A phenylalanine, lying on a strand with loops and a helix nearby, is the landmark of this site on a bacterial isopentenyl-diphosphate delta-isomerase. The binder is a 63-residue miniprotein that meets the site with two helices.

Target sequence: MITENPDSVILVDEDDNPAGSCEKLRAHEEGLLHRAFSIFIFNNKQELLLQKRHADKYHSPGLWSNTCCSHPRPGESTETASLRRLREEVGIDCPVTEAFVFHYRARLEGSDLVENEIDHVFTGFYDGPISYDNEEIEEVKWIGRDDLMGDLRENPGNYTIWFKIIIDKVLAYMESLPVRGNR

Starting binder: MRRSRRMSPAERRLEYRKRELRRLFSRFMTATDPDEAERLFAEIQRAHVDYQAALAAYREEQQ

Predicted structure:
């Protein structure tokens, strides 16, 4: 029996309403719109936790990315999925907050796969030890904003396409001045 | 006239806590004084507790 990627993803419409499920590989082969999440963990020195994807990953091997990203399972809330993966991948148990949601579509570099996602972006704050999954992750590091932005300019090919898109949104979210509830 | 679109108290509290966390996040990431950054980090940790409580209340309402 040939097995595809066994993970299923939640298909959604443009308003993030569930519209069924399908296997992850098929969703990416056909560019189907599905729910995803991305996690950005910051420490008390204002540094972001990055992961370097393991060399054996199906796509984007060996590239740097945000702390975690994945997909909720059918029937799983996106926050529950984010907390589960944060613990599984990097050994972190901390609260996360949904910062924003956005839609993006991008071809994965060096493949015919397409990410077409309603991406739920979470932030969290943690300054304890990291215990990462060596089967998923080759390396982790904490990086400050100036060093990150410099490395992105000089070595953009070292980073996943989705990280480069999402980090711009995170920076805009941080710099959105001011969030006023006035009229 | 009916106000059929009013947010519930739980939903309003959750939205408030989200906005507070965003404000704190922005201040934390732009702080240049290390002592201020440390205070803001601690304040964010406390705000997360309030956010989680508000989220739990909102979810119970949605059940």

Every structure and outcome here is a computer's prediction of the interface, and none comes from an experiment. Each candidate is built from the running best, initially the starting binder, and compared with it.

On the binder's first helix, Leu21 rests against the target's Thr97. Is Leu21Tyr predicted to engage the target more strongly? No, less strongly. The tyrosine keeps Thr97, reaches the target's landmark Phe125 and hydrogen-bonds to Thr123. One possible reason for the loss is that its hydroxyl gives up more in leaving water than the new bond repays.

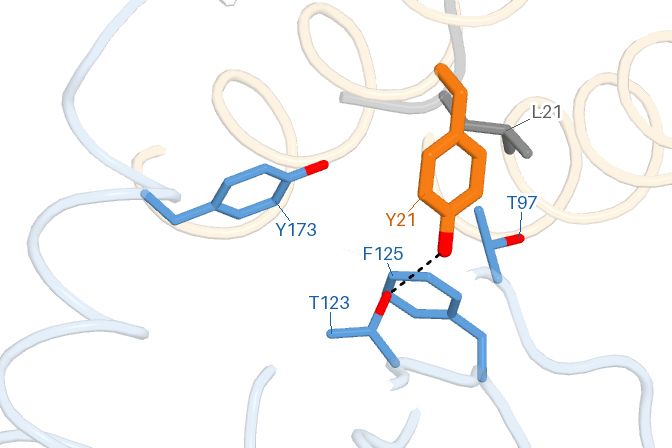
Leu21Tyr is shown with the old side chain in gray, the new one in orange and the target's Thr97, Thr123, Phe125 and Tyr173 in blue. These views use one predicted model apiece and draw its polar contacts as dashes; the text counts only contacts that most of the models share.

On the second helix, the binder's Ala37 grazes the target's Gln46, while its Phe41 lies against Asn43, Asn44, Phe125, Tyr126 and Asp127. Does Ala37Gln with Phe41Met reduce the predicted hold? Yes, greatly, and no reliable placement of the binder emerges. A flexible methionine may be a poor replacement for a broad, flat ring, though the two substitutions cannot be separated.

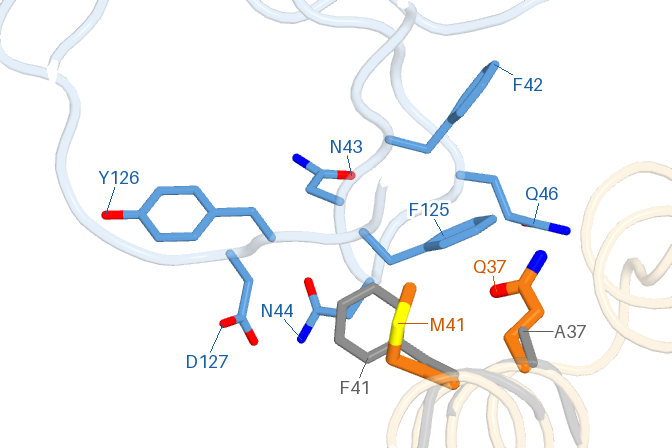
Phe41Met and Ala37Gln are laid onto the earlier pose, near the target's Asn44, Gln46, Phe125 and Asp127.

In the binder's first helix, Arg22 touches the target's Tyr173 and hydrogen-bonds to Ser176. Its Phe28 contacts Asn44, Gln46 and Phe125, with a backbone hydrogen bond to Gln46. Does Arg22Ser with Phe28Ala show enhanced predicted affinity? No, it is sharply diminished, and the binder's position becomes uncertain. Shortening both side chains probably removes too much contact surface.

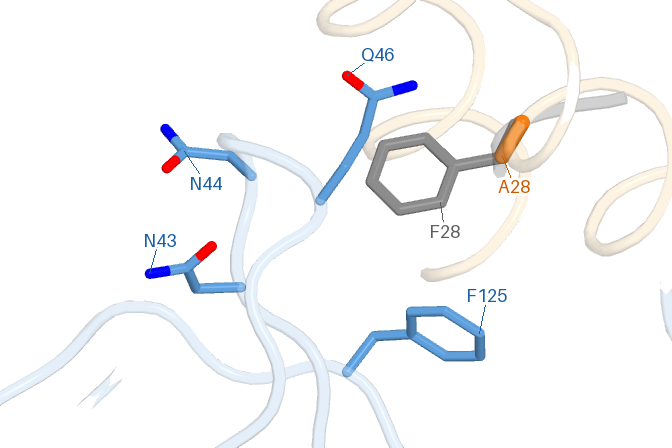
Phe28Ala is laid onto the earlier pose, beside the target's Asn43, Asn44, Gln46 and Phe125.

The binder's Thr30 only brushes the target's Gln46, whereas Phe41 spans the patch around Asn44 and Phe125. After Thr30Gln and Phe41Leu, is the binder expected to attach better? No, far less well. Gln30 bonds to the backbone of the target's Glu175, but Leu41 keeps only Asn44 and Phe125. The binder shifts, its Phe25 leaves the target's Phe42, and its Gln45 loses a bond to the Phe125 backbone. Leucine may be too small to keep the helix seated.

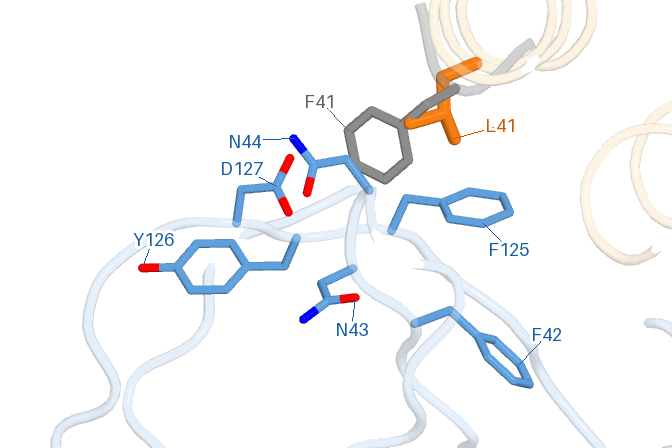
Phe41Leu is shown with the target's Asn43, Asn44, Phe125, Tyr126 and Asp127.

Farther along the second helix, the binder's Tyr51 leans on the target's Thr97. Would Tyr51His hurt the modelled grip? No, it should hold steady. Histidine makes the same contact, so a smaller ring seems sufficient. The starting binder remains the running best.

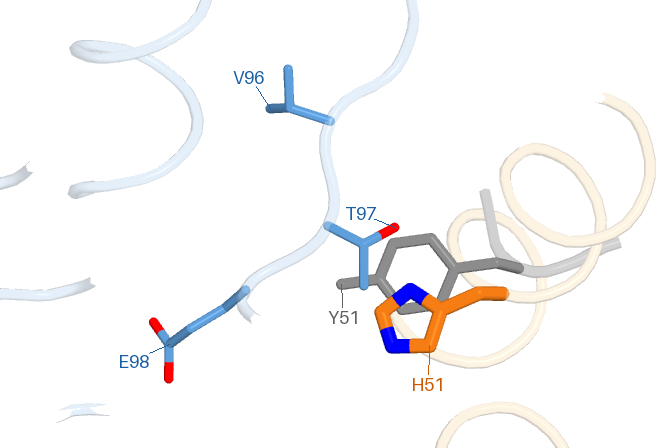
Tyr51His is shown beside the target's Val96, Thr97 and Glu98.

Phe41Tyr adds a hydroxyl to the binder's ring near the target's Asp127, and Tyr51Phe removes one from the ring against Thr97. Does predicted binding drop? No, it stays about level. Tyr41 hydrogen-bonds to Asp127 but loses Tyr126, and the binder's Gln45 loses its bond to the Phe125 backbone. Phe51 still meets Thr97. Both positions stay aromatic, and the gains and losses may cancel.

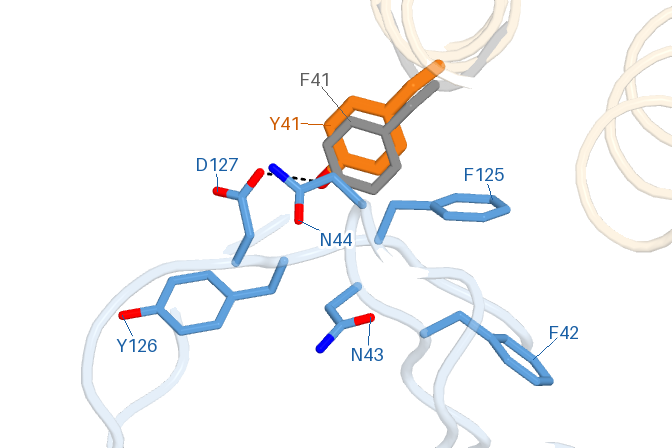
Phe41Tyr is shown among the target's Asn43, Asn44, Phe125, Tyr126 and Asp127.

Return to the binder's Leu21, which touches the target's Thr97. Will Leu21Phe give stronger computed engagement? No, about the same, so it is not kept. The ring contacts Thr97 and Phe125, as tyrosine does, but without the penalty. That points to the hydroxyl as tyrosine's problem.

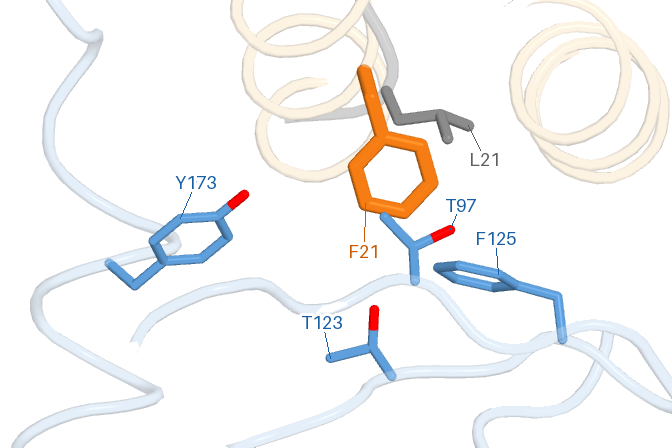
Leu21Phe is shown with the target's Thr97, Thr123, Phe125 and Tyr173.

The binder's Ala37 has only a glancing contact with the target's Gln46, and its Ile44 sits against Phe125. Does Ala37Arg with Ile44Val loosen the predicted hold? No, the hold becomes firmer, and this candidate becomes the running best. Arg37 lies along Gln46, Val44 keeps Phe125, and the binder's His48 now reaches Phe125 too. Arginine's reach could help, or the smaller valine could let the helix settle closer.

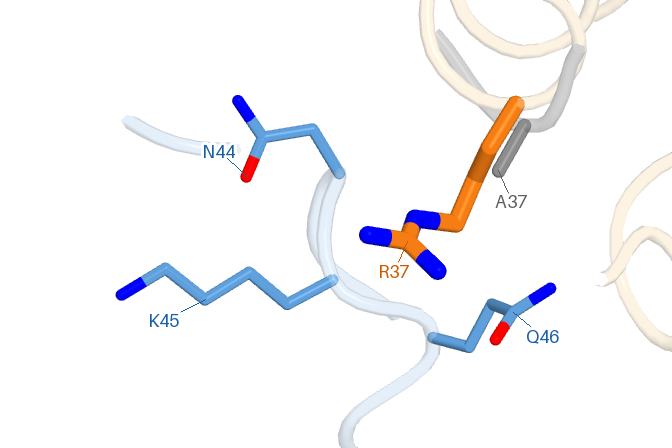
Ala37Arg is shown beside the target's Asn44, Lys45 and Gln46.

The binder's Phe41 still covers the patch around the target's Phe125, while its Leu55 skims Glu79. Does Phe41Leu with Leu55Ile enhance the modelled affinity? No, it is greatly diminished. The binder takes a different pose, with Leu41 against the target's Ile165 and Ile55 making no lasting contact. Since both candidates with Leu41 move, the missing ring is the likelier cause.

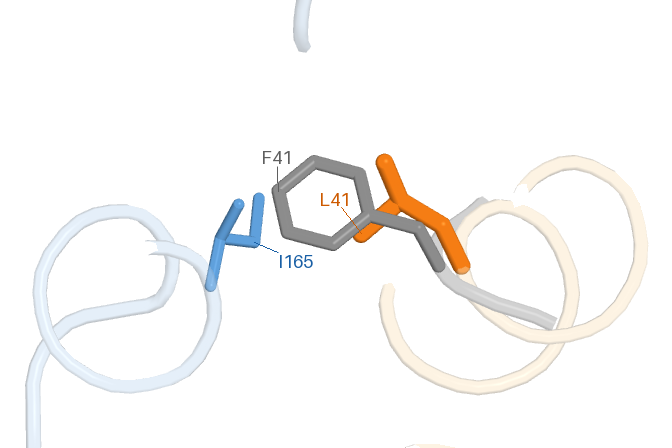
Phe41Leu is shown near the target's Ile165, with the old binder laid onto the new pose.

Arg5, in a loop near the binder's beginning, has no lasting contact with the target. After Arg5Glu, is the binder predicted to attach better? No, about as before. Glutamate also stays clear of the target, which probably explains why reversing the charge matters so little.

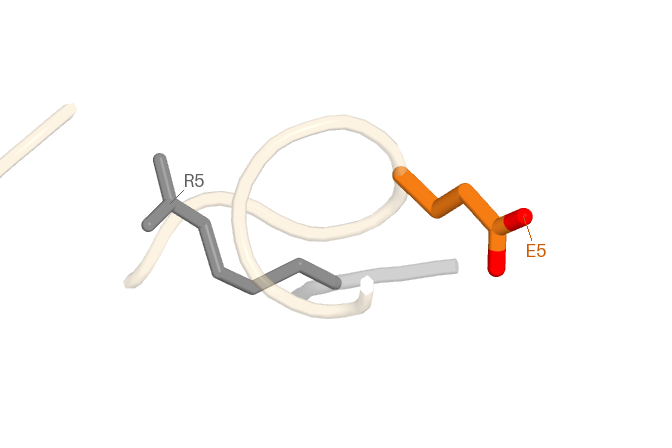
Arg5Glu is shown with no target residue close enough to draw.

On the binder's second helix, Ala42 makes no regular contact, while His48 touches the target's Val96, Thr97 and Phe125 and hydrogen-bonds to Thr97. Would Ala42Arg with His48Gln hurt the predicted grip? No, it would improve it, and both substitutions join the running best. Arg42 forms a salt bridge with the target's Asp127. Gln48 keeps histidine's contacts, adds Pro95 and bonds to the Thr123 backbone. The binder's Arg37 and Glu38 also gain hydrogen bonds to Asn44, and Arg37 reaches Lys45. Either the charge pairing or glutamine's flexible amide, which can both donate and accept hydrogen bonds, could explain the gain.

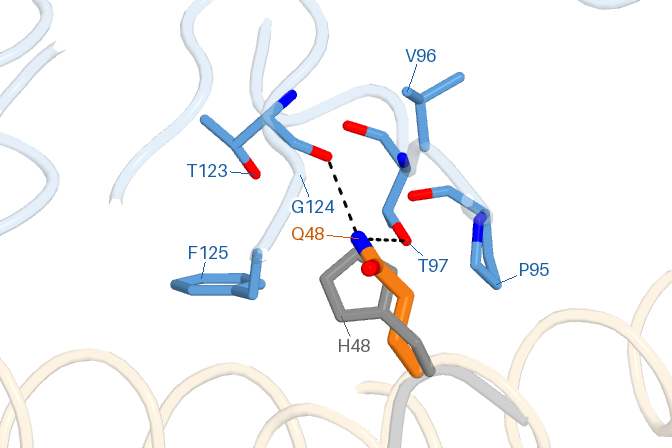
His48Gln is shown with the target's Pro95, Val96, Thr97, Thr123 and Phe125.

The binder's Phe28 nestles against the target's Asn44, Gln46 and Phe125, and its Tyr51 against Thr97. With Phe28Trp and Tyr51Phe, does computed binding drop? Yes, it drops. Trp28 trades Asn44 for Phe42, while Phe51 keeps Thr97. The binder's Arg37 gains a bond to Gln46, but its Met29 loses its packing against Phe42 and Gln46, and its Arg22 loses a bond to Ser176. Phe51 appears in an earlier neutral pair, so crowding by tryptophan is the more plausible cause.

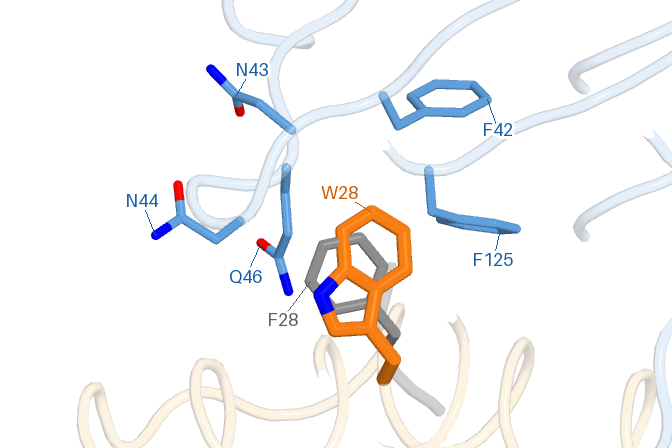
Phe28Trp is shown with the target's Phe42, Asn44, Gln46 and Phe125.

The binder's Arg37 now bonds to the backbone of the target's Asn44 and runs along Lys45 and Gln46. Will Arg37Ala strengthen the predicted engagement? No, it is about as strong, and arginine stays. Alanine merely grazes Gln46, so arginine's contacts seem dispensable here. This hints that Val44 mattered in the earlier pair, although the binder has changed since.

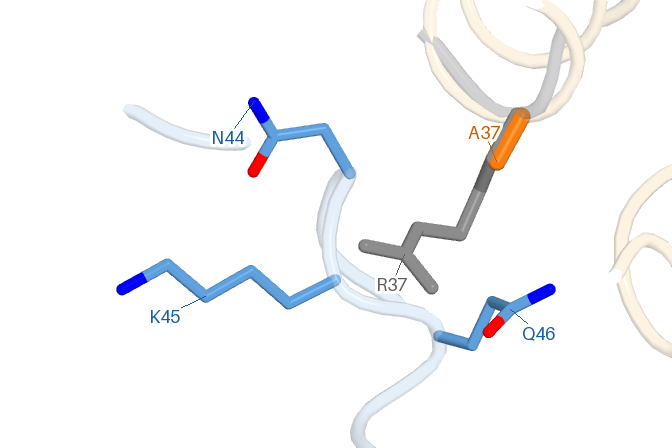
Arg37Ala is shown beside the target's Asn44, Lys45 and Gln46.

In the running best, Leu21 still rests on the target's Thr97. Does Leu21Phe reduce the modelled hold in this setting? No, the hold becomes firmer, and Phe21 is carried forward. The ring again meets Thr97 and Phe125, and the binder's Arg22 now touches Pro178. The same substitution is neutral in the starting binder, so its value may depend on the newer Val44 or Gln48, which also contact Phe125.

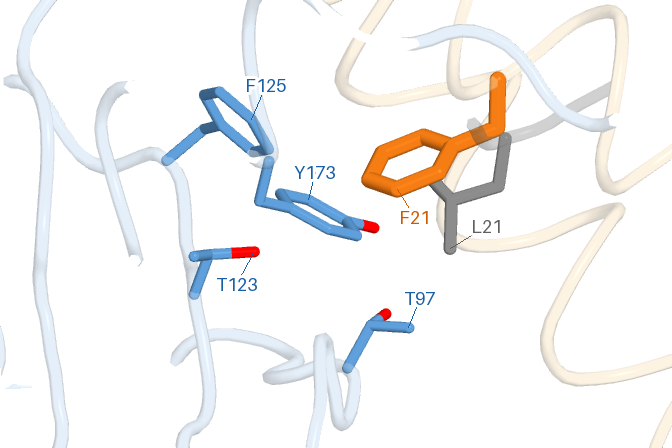
Leu21Phe is shown among the target's Thr97, Thr123, Phe125 and Tyr173.

The binder's Phe41 covers its patch beside the target's Phe125, and its Gln48 bonds to Thr97 and the Thr123 backbone. Does Phe41Lys with Gln48His show enhanced predicted affinity? No, it is severely diminished, and no dependable pose is found. Earlier designs accommodate His48, so suspicion falls mainly on putting a slender, charged lysine in place of the ring.

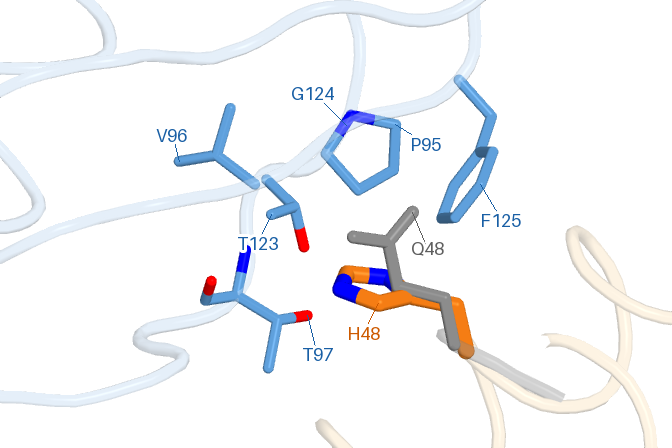
Gln48His is laid onto the earlier pose, near the target's Pro95, Thr97, Thr123 and Phe125.

The binder's Arg22 hydrogen-bonds to the target's Tyr173 and Ser176 and touches Pro178, while its Thr30 brushes Gln46. After Arg22Leu and Thr30Asn, is the binder expected to attach better? No, about as before, so neither is kept. Leu22 lies against Leu177 and Pro178, and Asn30 stays at the fringe of Gln46. Nonpolar contact may make up for the lost hydrogen bonds.

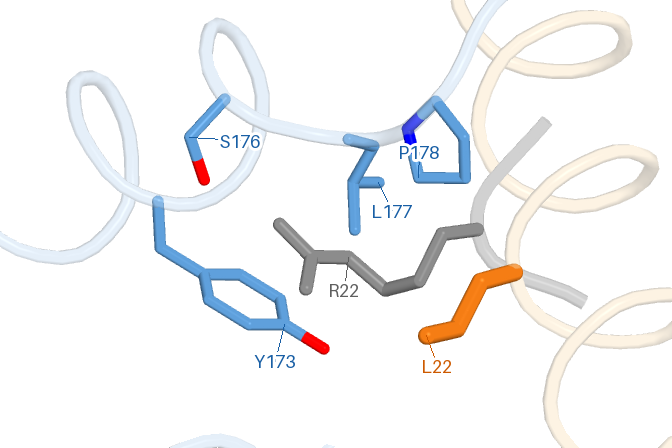
Arg22Leu is shown with the target's Tyr173, Ser176, Leu177 and Pro178.

In the loop between the binder's helices, Ala31 makes a backbone hydrogen bond to the target's Gln46, while on the second helix Phe41 spans the patch from Asn43 to Asp127. Would Ala31Leu with Phe41Val hurt the computed grip? Yes, it would weaken it greatly. Leu31 keeps the backbone bond, but Val41 reaches only Asn44. The binder shifts and makes some new contacts, while its Phe25 loses Thr123 and Tyr173 and its Arg22 loses Pro178. Valine probably leaves too much of the ring's space empty.

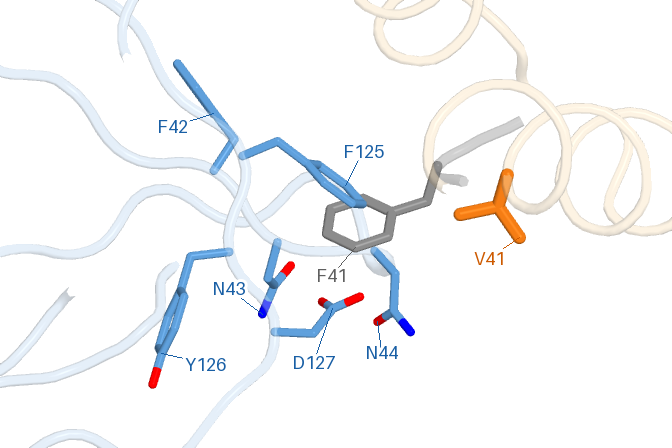
Phe41Val is shown with the target's Asn43, Asn44, Phe125, Tyr126 and Asp127.

The best design overall carries Leu21Phe, Ala37Arg, Ala42Arg, Ile44Val and His48Gln. Its predicted binding is far better than the starting binder's, and its interface is modelled with confidence.

Final binder: MRRSRRMSPAERRLEYRKREFRRLFSRFMTATDPDERERLFREVQRAQVDYQAALAAYREEQQ

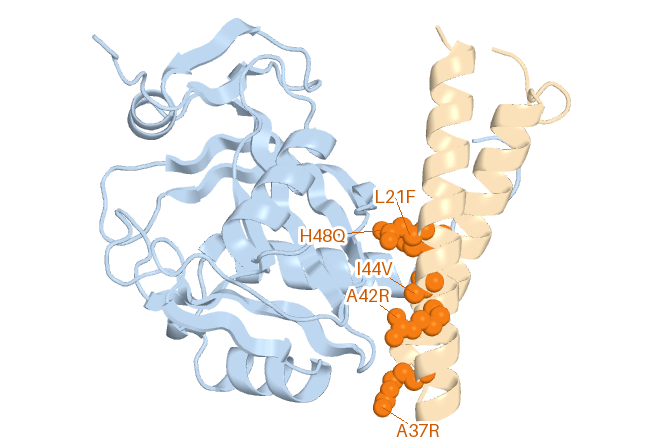
The whole final complex is shown with the target in pale blue, the binder in pale orange and the side chains that differ from the start as orange spheres.

For this target, the predictions favor surrounding its Phe125 with nonpolar side chains: phenylalanine at binder positions 21, 25, 28 and 41, and valine at 44. Phe25 is never varied, so its role is inferred from contacts alone. Position 41 appears to need an aromatic ring, since tyrosine is tolerated but every candidate with methionine, leucine, lysine or valine there fares far worse, always alongside another substitution.

Around that core, the predictions favor Gln48, bonding to the target's Thr97 and Thr123 backbone, together with Arg42, pairing with Asp127. Binder positions 5, 37 and 51 accept the alternatives tried without clear harm, and position 22 seems to take either arginine or leucine. The predictions argue against tyrosine at 21 and, less certainly, against making the side chain at 28 much smaller or larger than phenylalanine.